Engineer: The target is a bacterial short-chain dehydrogenase: MRLKNKTAIVTGGGSGIGEAIARRFAQEGARVAMTGRRKEALERVAKAIELAGGHALALPGSVTNEADVRLAVEATLRSFGRIDVLVNNAGNLFHAGPLHETTDQVWNDTIDLFLTSVFRFSRAVIPHLLKQGSGSIVNISTVAALKAMPGFPAHAYAAAKAGVNMLTKTIAIQYATQGIRCNAICPAGVDTPGVASLTSDAKQRAGFDAMHPVGRMGRPEEIAHAAVYFASEESAWTTGSILSVDGGVTAQ

The starting nanobody, numbered sequentially along its chain, is: QVQLVESGGGLVQAGGSLRLSCAASGRTLDSYTIGWFRQAPGKEREIVGAINWKDGGTYYADSVRGRVTISRDYAQNTVYLQMNSLKPEDTAVYYCAAGHLGFFSEDPPESWFTYWGQGTQVTVSS

Modelled complex:
């Protein structure tokens, strides 16, 4: 029980990596509040956590809506009494195309979803962590924030996620003496429902697998393992870290 | 510039089937996702589904899941929307659109699609 008696907010907890983190945190003894836009997906995950003996709260809403962020924090405090961990993971679509064909709307939407949302949720949670003198913020970033790859023209997405990496460091340093840690995880290809649609062809699947030195895409649970470490007291001396959990992609 | 022309619309009886086509010209589609949208009278335009041109990955909105199939023909530079078990509420103008999306598992905003066809009317009679 590595997260016993801790309360976590996981954004984007209704599927993929967020679901895996929420389930794993609950398995480790945390009470888990999950946000996301699809109410039914959140409720499915919350029910699965409760059937396994855990505690979950489904909080439908968008990380791009300031009122939804405020309400999620308030509901978490009302239901669970405290917040110890914030996992910023929301976002499951991105634009990938030529820079000169990228509109201001696409750019602004991407910055808002992937960077501003992390700022908003962190801003809302940090006062509670300061009052407690303890807390952990875990940001799900990407290898695209670390390395530009041929054939992956995700300009706004990569810029936003690189901004998350730097925001991770500035939060970590600002609050280091006040018991707050902030770290980021950078996955490469993780086998989620959204990625499964892109890999229905065996040749395409083999191509995605081959991009990873270990020879395969990761599983959502493999990202959740890293998130538990950063959320737990085992990482008490780890802050400001940008950790690749990527099957070796960024080491080459 | 990508130019998109829809065809195959018309009148069909409830329970019937219809295949819409979206012929593309002007540029290669290699980096594009092709979406099908529809706009019923008095309603906002909504996504029906989409296909990534290069890898063939598909997405379907919940309202049509199980009743539609999107496919592509490289030789003819064309995307198809096969609709089965049609209902009167499927009556709408159907548009194809092209945009640059990496991958997605939720409804992409229509503002992320740059090029749009002029639409083709589908009318489903009871």
């Amino acid at each position: 029980m590595r997260l016993k008696n801790k309360t976590a907010i996981v954004t984007g907890g209704g599927s993929g990596i967020g679901e895996a983190i929420a389930r794993r945190f609950a398995q480790e003894g945390a009470r888990v509040a999950m946000t996301g836009r699809r109410k039914e997906a959140l409720e499915r995950v919350a029910k699965a956590i409760e059937l396994a003996g855990g505690h979950a709260l489904a909080l439908p809403g968008s990380v791009t809506n300031e009122a939804d962020v405020r309400l999620a924090v308030e509901a978490t405090l009302r239901s669970f009494g405290r917040i110890d961990v914030l996992v910023n993971n929301a976002g499951n679509l991105f634009h990938a195309g030529p820079l000169h064909e990228t509109t201001d709307q696409v750019w602004n939407d991407t910055i808002d979803l992937f960077l501003t949302s992390v700022f908003r949720f962190s801003r809302a949670v940090i006062p509670h962590l300061l009052k407690q003198g303890s807390g952990s913020i875990v940001n799900i970033s990407t290898v695209a924030a670390l390395k530009a790859m041929p054939g992956f023209p995700a300009h706004a997405y990569a810029a936003a996620k690189a901004g998350v990496n730097m925001l991770t460091k500035t939060i970590a340093i600002q609050y280091a003496t006040q018991g707050i840690r902030c770290n980021a995880i950078c996955p490469a290809g993780v086998d989620t429902p959204g990625v499964a649609s892109l890999t229905s062809d065996a040749k395409q699947r083999a191509g995605f697998d081959a991009m990873h030195p270990v020879g395969r895409m990761g599983r959502p649970e493999e990202i959740a393992h890293a998130a538990v470490y950063f959320a737990s007291e085992e990482s008490a001396w780890t802050t400001g870290s940008i950790l690749s959990v990527d099957g070796g992609v960024t080491a080459q | 510039q990508v130019q998109l022309v829809e065809s195959g619309g018309g009148l069909v009886q409830a329970g019937g089937s219809l295949r819409l086509s979206c012929a593309a010209s002007g540029r290669t589609l290699d980096s594009y996702t092709i979406g099908w949208f529809r706009q019923a009278p008095g309603k906002e335009r909504e996504i029906v589904g989409a296909i990534n041109w290069k890898d063939g990955g598909t997405y379907y909105a919940d309202s049509v899941r199980g009743r539609v199939t999107i496919s592509r023909d490289y030789a003819q530079n064309t995307v198809y929307l096969q609709m089965n078990s049609l209902k009167p509420e499927d009556t709408a103008v159907y548009y194809c659109a092209a945009g640059h999306l990496g991958f997605f598992s939720e409804d992409p905003p229509e503002s992320w699609f740059t090029y749009w066809g002029q639409g083709t009317q589908v009318t489903v009679s009871s």

Analyst: Every structure and outcome here is computed, so "better" and "worse" describe predicted interfaces, not measured affinities.

Engineer: The first trial is R27K/W112Y. Binder R27, in CDR1, forms a salt bridge with target E101. W112, in CDR3, lies against target L93, F94, H95, V106 and D109, hydrogen-bonding to D109. Would you expect the pair to loosen the binder's hold?

Analyst: Yes, the predicted hold loosens greatly, and no reliable pose emerges. Tyrosine may cover that patch less well than tryptophan, but either mutation could be responsible. The starting design stays.

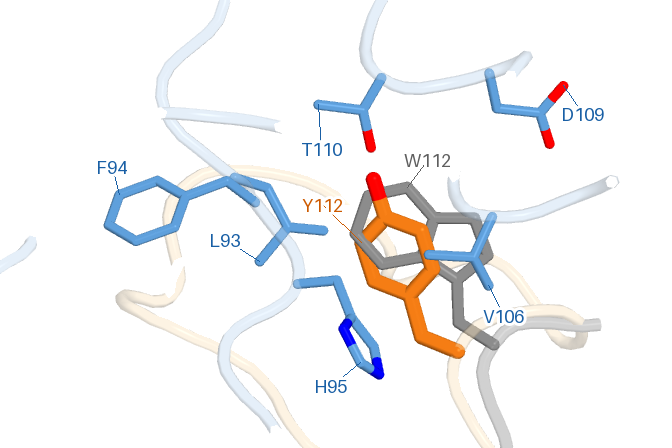
W112Y beside target L93, F94, H95, V106 and D109, with the old side chain gray, the new one orange and target residues blue. These views use one predicted model apiece and draw its polar contacts as dashes; some don't hold up in repeat predictions, and the text doesn't count them.

Engineer: Next is D55S/H100Y. D55, in CDR2, touches target L198. H100, in CDR3, rests on target H95, G97 and P98 and hydrogen-bonds to H95 and E101. Does this make the nanobody bind better?

Analyst: Yes, predicted binding goes up, and both mutations carry forward. S55 keeps L198 and hydrogen-bonds to target S200 and the backbone of S197, while binder G57 also bonds to S200. Y100 spreads across target H95 to P98, bonding to E101 and, backbone to backbone, A96. A small polar residue and a broader ring plausibly suit these spots.

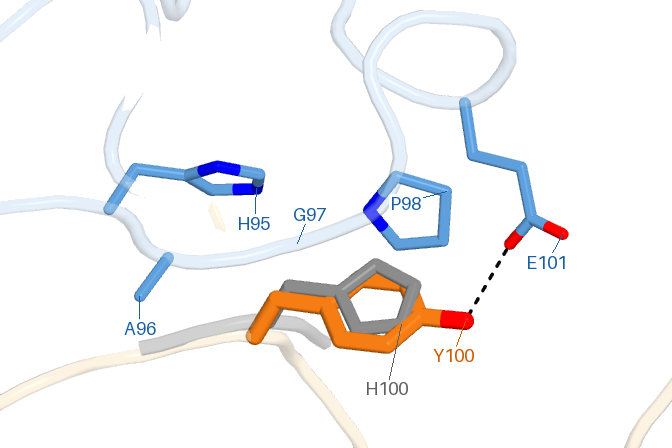
H100Y with target H95, A96, G97, P98 and E101.

Engineer: In the best design so far, N52 in CDR2 grazes target S197 and L198. In CDR3, F103 contacts target N92, F94, G194, V195 and L198, and S105 touches P193 and shares a backbone hydrogen bond with N92. Gain, loss or no change from N52Y/F103G/S105E?

Analyst: A predicted gain, so all three stay. Y52 settles against L198, and E105 hydrogen-bonds to target S15, N92, R38 and the G194 backbone. G103 makes little contact. Glutamate's reach into this polar site may outweigh the lost ring, though the contributions can't be separated.

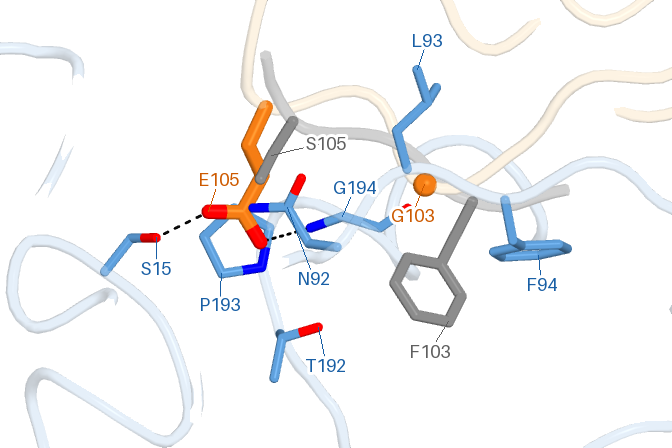
S105E and F103G with target S15, N92, F94, P193 and G194.

Engineer: So binder Y52 leans on target L198, as does S55 with its bonds to S197 and S200. Is Y52L/S55I a weaker or stronger partner?

Analyst: Much weaker in the prediction. Both new residues touch L198, and I55 reaches target Q204, but the hydrogen bonds from positions 55 and 57 vanish. Hydrophobic contact seems a poor substitute for them.

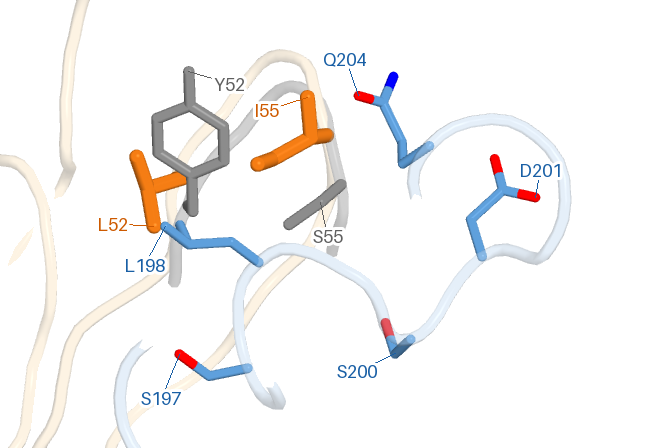
S55I and Y52L with target S197, L198, S200 and Q204.

Engineer: Give me a call on S55H alone, replacing the serine that bonds to target S197 and S200: keep, cut or indifferent?

Analyst: Cut; predicted binding worsens. H55 retains the S200 bond and adds one to target Q204, but loses S197 and L198, and binder G57 releases S200. The ring is probably too bulky for the serine's place.

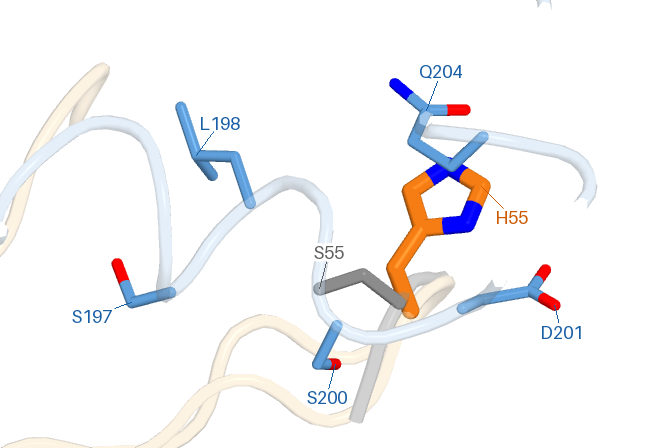
S55H with target S197, L198, S200 and Q204.

Engineer: Binder Y100 covers target H95 to P98 and E101, E105 bonds around S15 and N92, and E106 forms a salt bridge with R37. Would you expect Y100E/E105D/E106K to loosen the hold?

Analyst: Yes, severely, by the prediction, which finds no dependable pose. Charge repulsion is a plausible cause: E100 would face target E101, and K106 would face R37 and R38. The previous best remains.

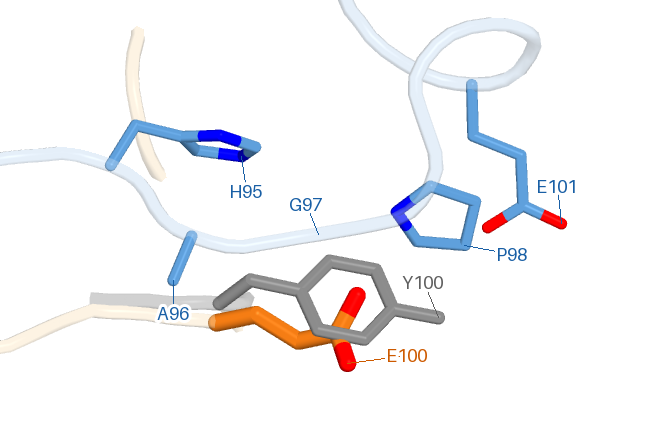
Y100E with target H95, A96, G97, P98 and E101.

Engineer: Y32, in CDR1, only brushes target E101, S55 bonds to S197 and S200, and P108, in CDR3, touches L93. Does Y32L/S55D/P108F improve binding?

Analyst: No, it is predicted to bind far worse. Neither L32 nor F108 holds a steady contact, and binder F104 leaves target L93. D55 touches L198 and Q204 without serine's hydrogen bonds, which likely accounts for part of the loss.

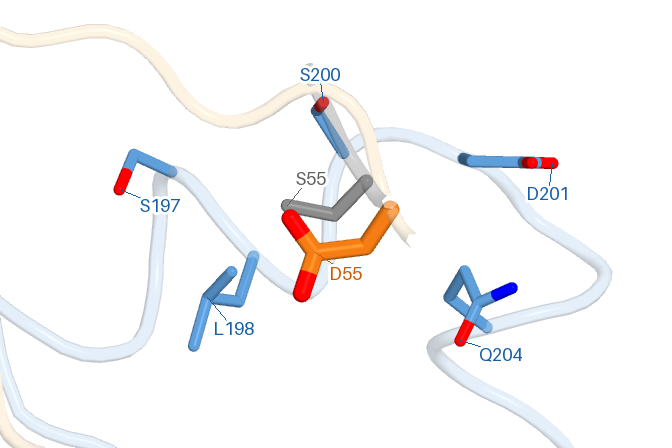
S55D with target S197, L198, S200 and Q204.

Engineer: In CDR3, G102 pairs its backbone with target F94, F104 rests on L93, and E105 bonds to S15, N92, R38 and G194. Gain, loss or no change from G102N/F104R/E105R?

Analyst: A large predicted loss. N102 keeps the backbone bond, but R104 trades L93 for a backbone bond to N92. R105 gives up glutamate's network and sits near target R37, while binder E106 switches from R37 to R38. Added positive charge probably fits badly beside these arginines.

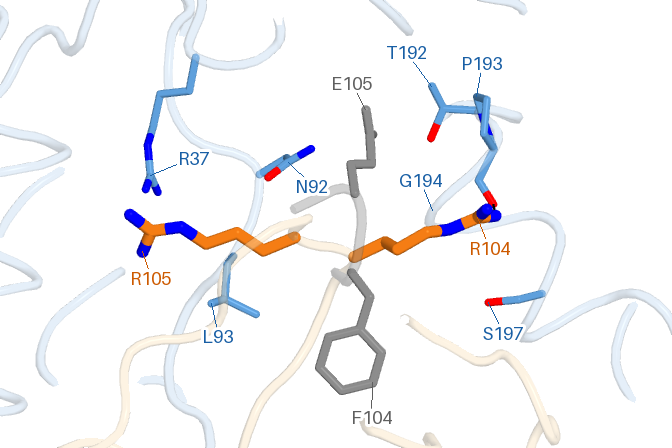
E105R and F104R with target R37, N92, L93, P193 and G194.

Engineer: Now Y52L by itself, replacing the ring on target L198. Weaker or stronger?

Analyst: Weaker, the model suggests. L52 still touches L198, though binder P108 loses target L93; tyrosine's broad face may simply fit better. The drop is smaller than with Y52L/S55I, suggesting that isoleucine carried its own cost.

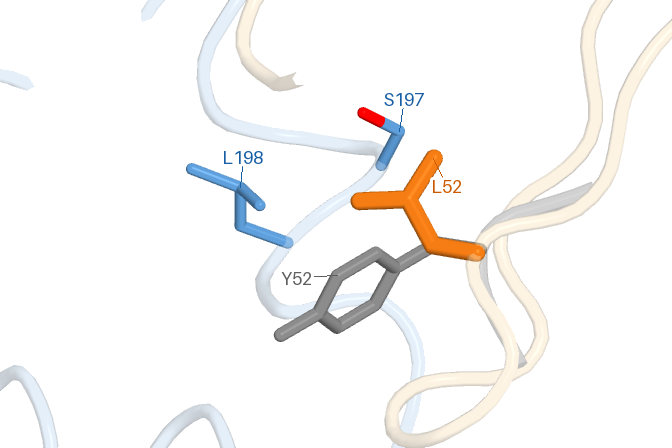
Y52L with target S197 and L198.

Engineer: Binder Y100 spans target H95 to P98 and bonds to E101, while E106 lies against R37 and R38. Keep, cut or indifferent on Y100S/E106D?

Analyst: Cut; predicted binding falls sharply. S100 retains only H95 and the A96 backbone bond. D106 pairs with R38 instead of R37, and binder Y59 also bonds to R38. Both replacements are shorter and presumably cover too little surface.

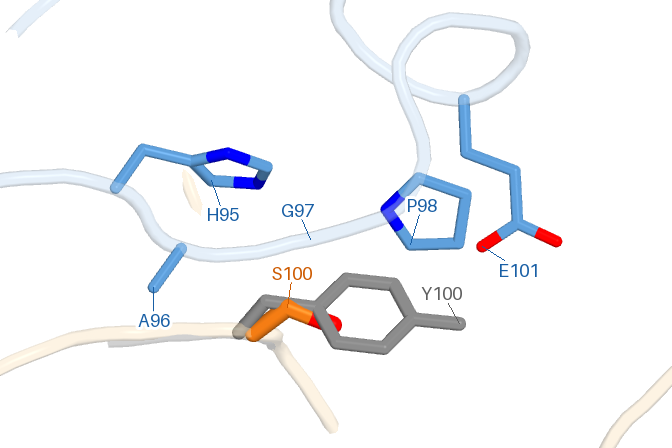
Y100S with target H95, A96, G97, P98 and E101.

Engineer: Binder Y52 sits on target L198, G103 skims N92 to F94 and G194, and E105 bonds to S15, N92, R38 and G194. Would Y52A/G103S/E105D loosen the hold?

Analyst: Yes, it is expected to loosen. S103 gains contact with F94 and a bond to the G194 backbone, but A52 loses L198. D105 keeps S15 and N92 while dropping the R38 and G194 bonds. The lost ring and shorter acid may outweigh serine's additions.

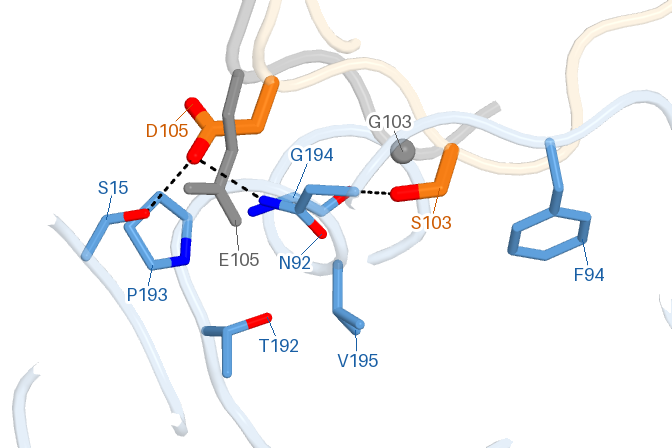
E105D and G103S with target S15, N92, F94, P193 and G194.

Engineer: Y100H restores the original residue where tyrosine covers target H95 to P98 and bonds to E101. Does it bind better?

Analyst: No, worse in the prediction. H100 keeps that stretch and the A96 backbone bond but misses E101, although it reached E101 in the starting design. Tyrosine now earns individual credit, perhaps because its longer side chain engages both places more readily.

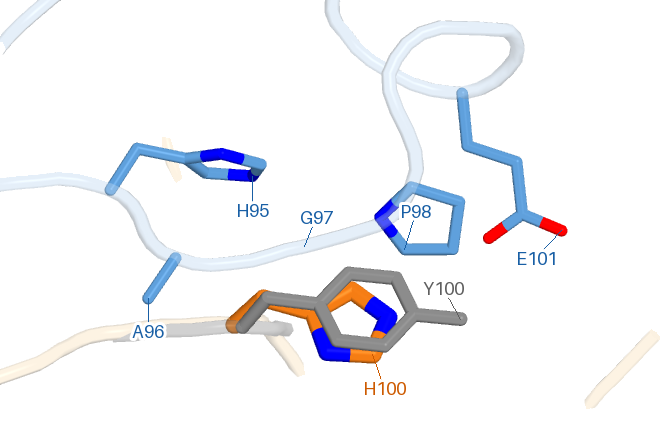
Y100H with target H95, A96, G97, P98 and E101.

Engineer: Binder G102 has its backbone bond to target F94, and F104 touches L93. Gain, loss or no change from G102R/F104P?

Analyst: A predicted loss. R102 keeps the bond and adds contact with F94 and A96, and P104 still touches L93. Binder G57 loses its bond to target S200, but the local contacts don't explain the result. Replacing glycine and adding proline might strain the loop.

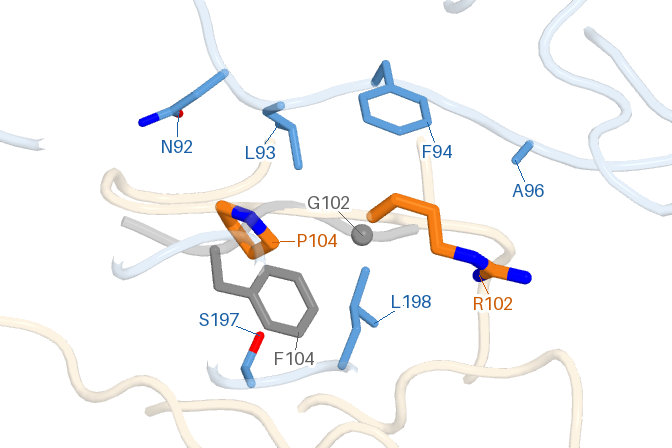
G102R and F104P with target N92, L93, F94 and A96.

Engineer: T114, in CDR3, has no consistent contact with the target. Is T114Q a weaker or stronger partner?

Analyst: Stronger, the model indicates, and it becomes the best design so far. Q114 hydrogen-bonds to the backbone of target E101, probably because glutamine spans a gap that threonine cannot. Binder F104 also gains a backbone bond with target N92, while P108 leaves L93.

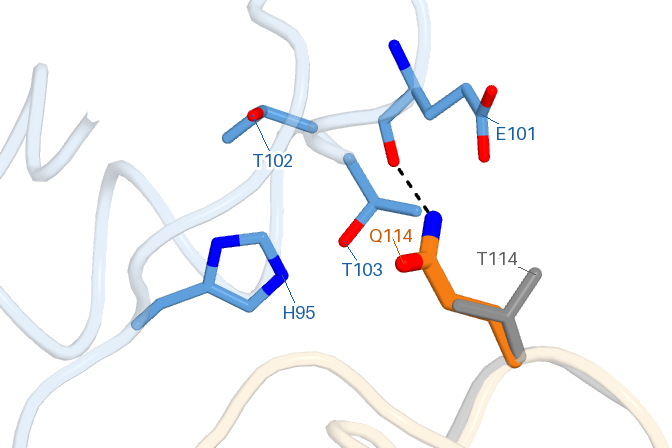
T114Q with target H95, E101, T102 and T103.

Engineer: Binder Y52 now rests against target S197 and L198. What's your call on Y52R?

Analyst: Cut; predicted binding worsens greatly. R52 touches L198 but not S197, and binder K54 loses target Q204. A flexible, charged side chain likely suits this leucine less than a ring does.

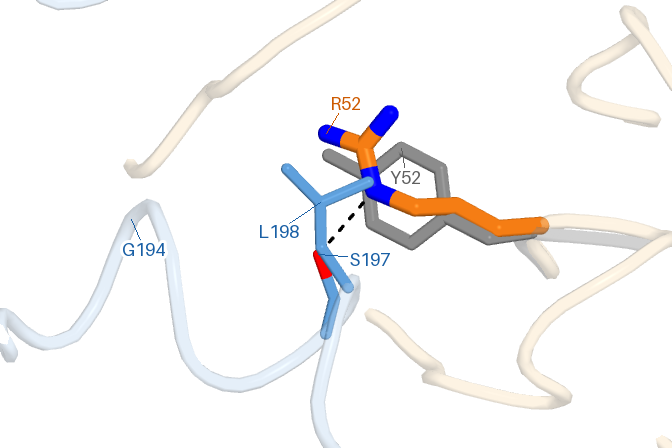
Y52R with target G194, S197 and L198.

Engineer: Which design is best overall?

Analyst: The one carrying N52Y/D55S/H100Y/F103G/S105E/T114Q. Its modelled interface is confident and far better than the starting one. The sequence is: QVQLVESGGGLVQAGGSLRLSCAASGRTLDSYTIGWFRQAPGKEREIVGAIYWKSGGTYYADSVRGRVTISRDYAQNTVYLQMNSLKPEDTAVYYCAAGYLGGFEEDPPESWFQYWGQGTQVTVSS

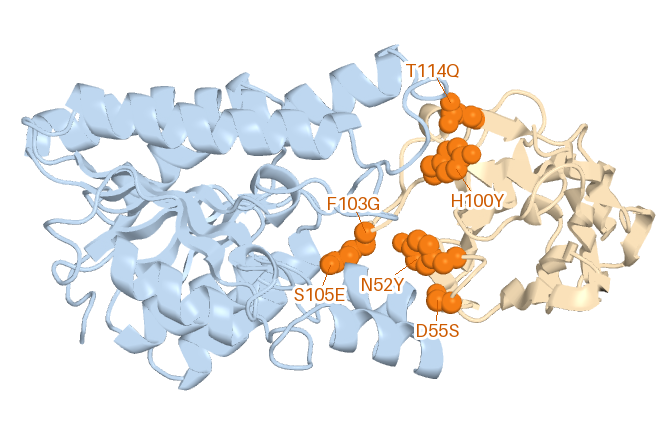
The final complex, with the target pale blue, the binder pale orange and side chains that differ from the start as orange spheres.

Engineer: What does this target want from a binder?

Analyst: The predictions favor tyrosine at binder position 100, covering target H95 to P98 and bonding to E101, with Q114 reaching the E101 backbone. In CDR2, they favor tyrosine at 52 against target L198 and a small serine at 55 bonding to S197 and S200.

Other preferences rest on combined mutations and are less certain. They include glutamates at binder 105 and 106 near target R37 and R38, F104 and W112 on the patch around target L93, G102 beside target F94, and R27 paired with target E101.

The predictions argue against bulk at binder position 55, leucine or arginine at 52, shorter side chains at 100, and positive charge facing the target's R37 and R38.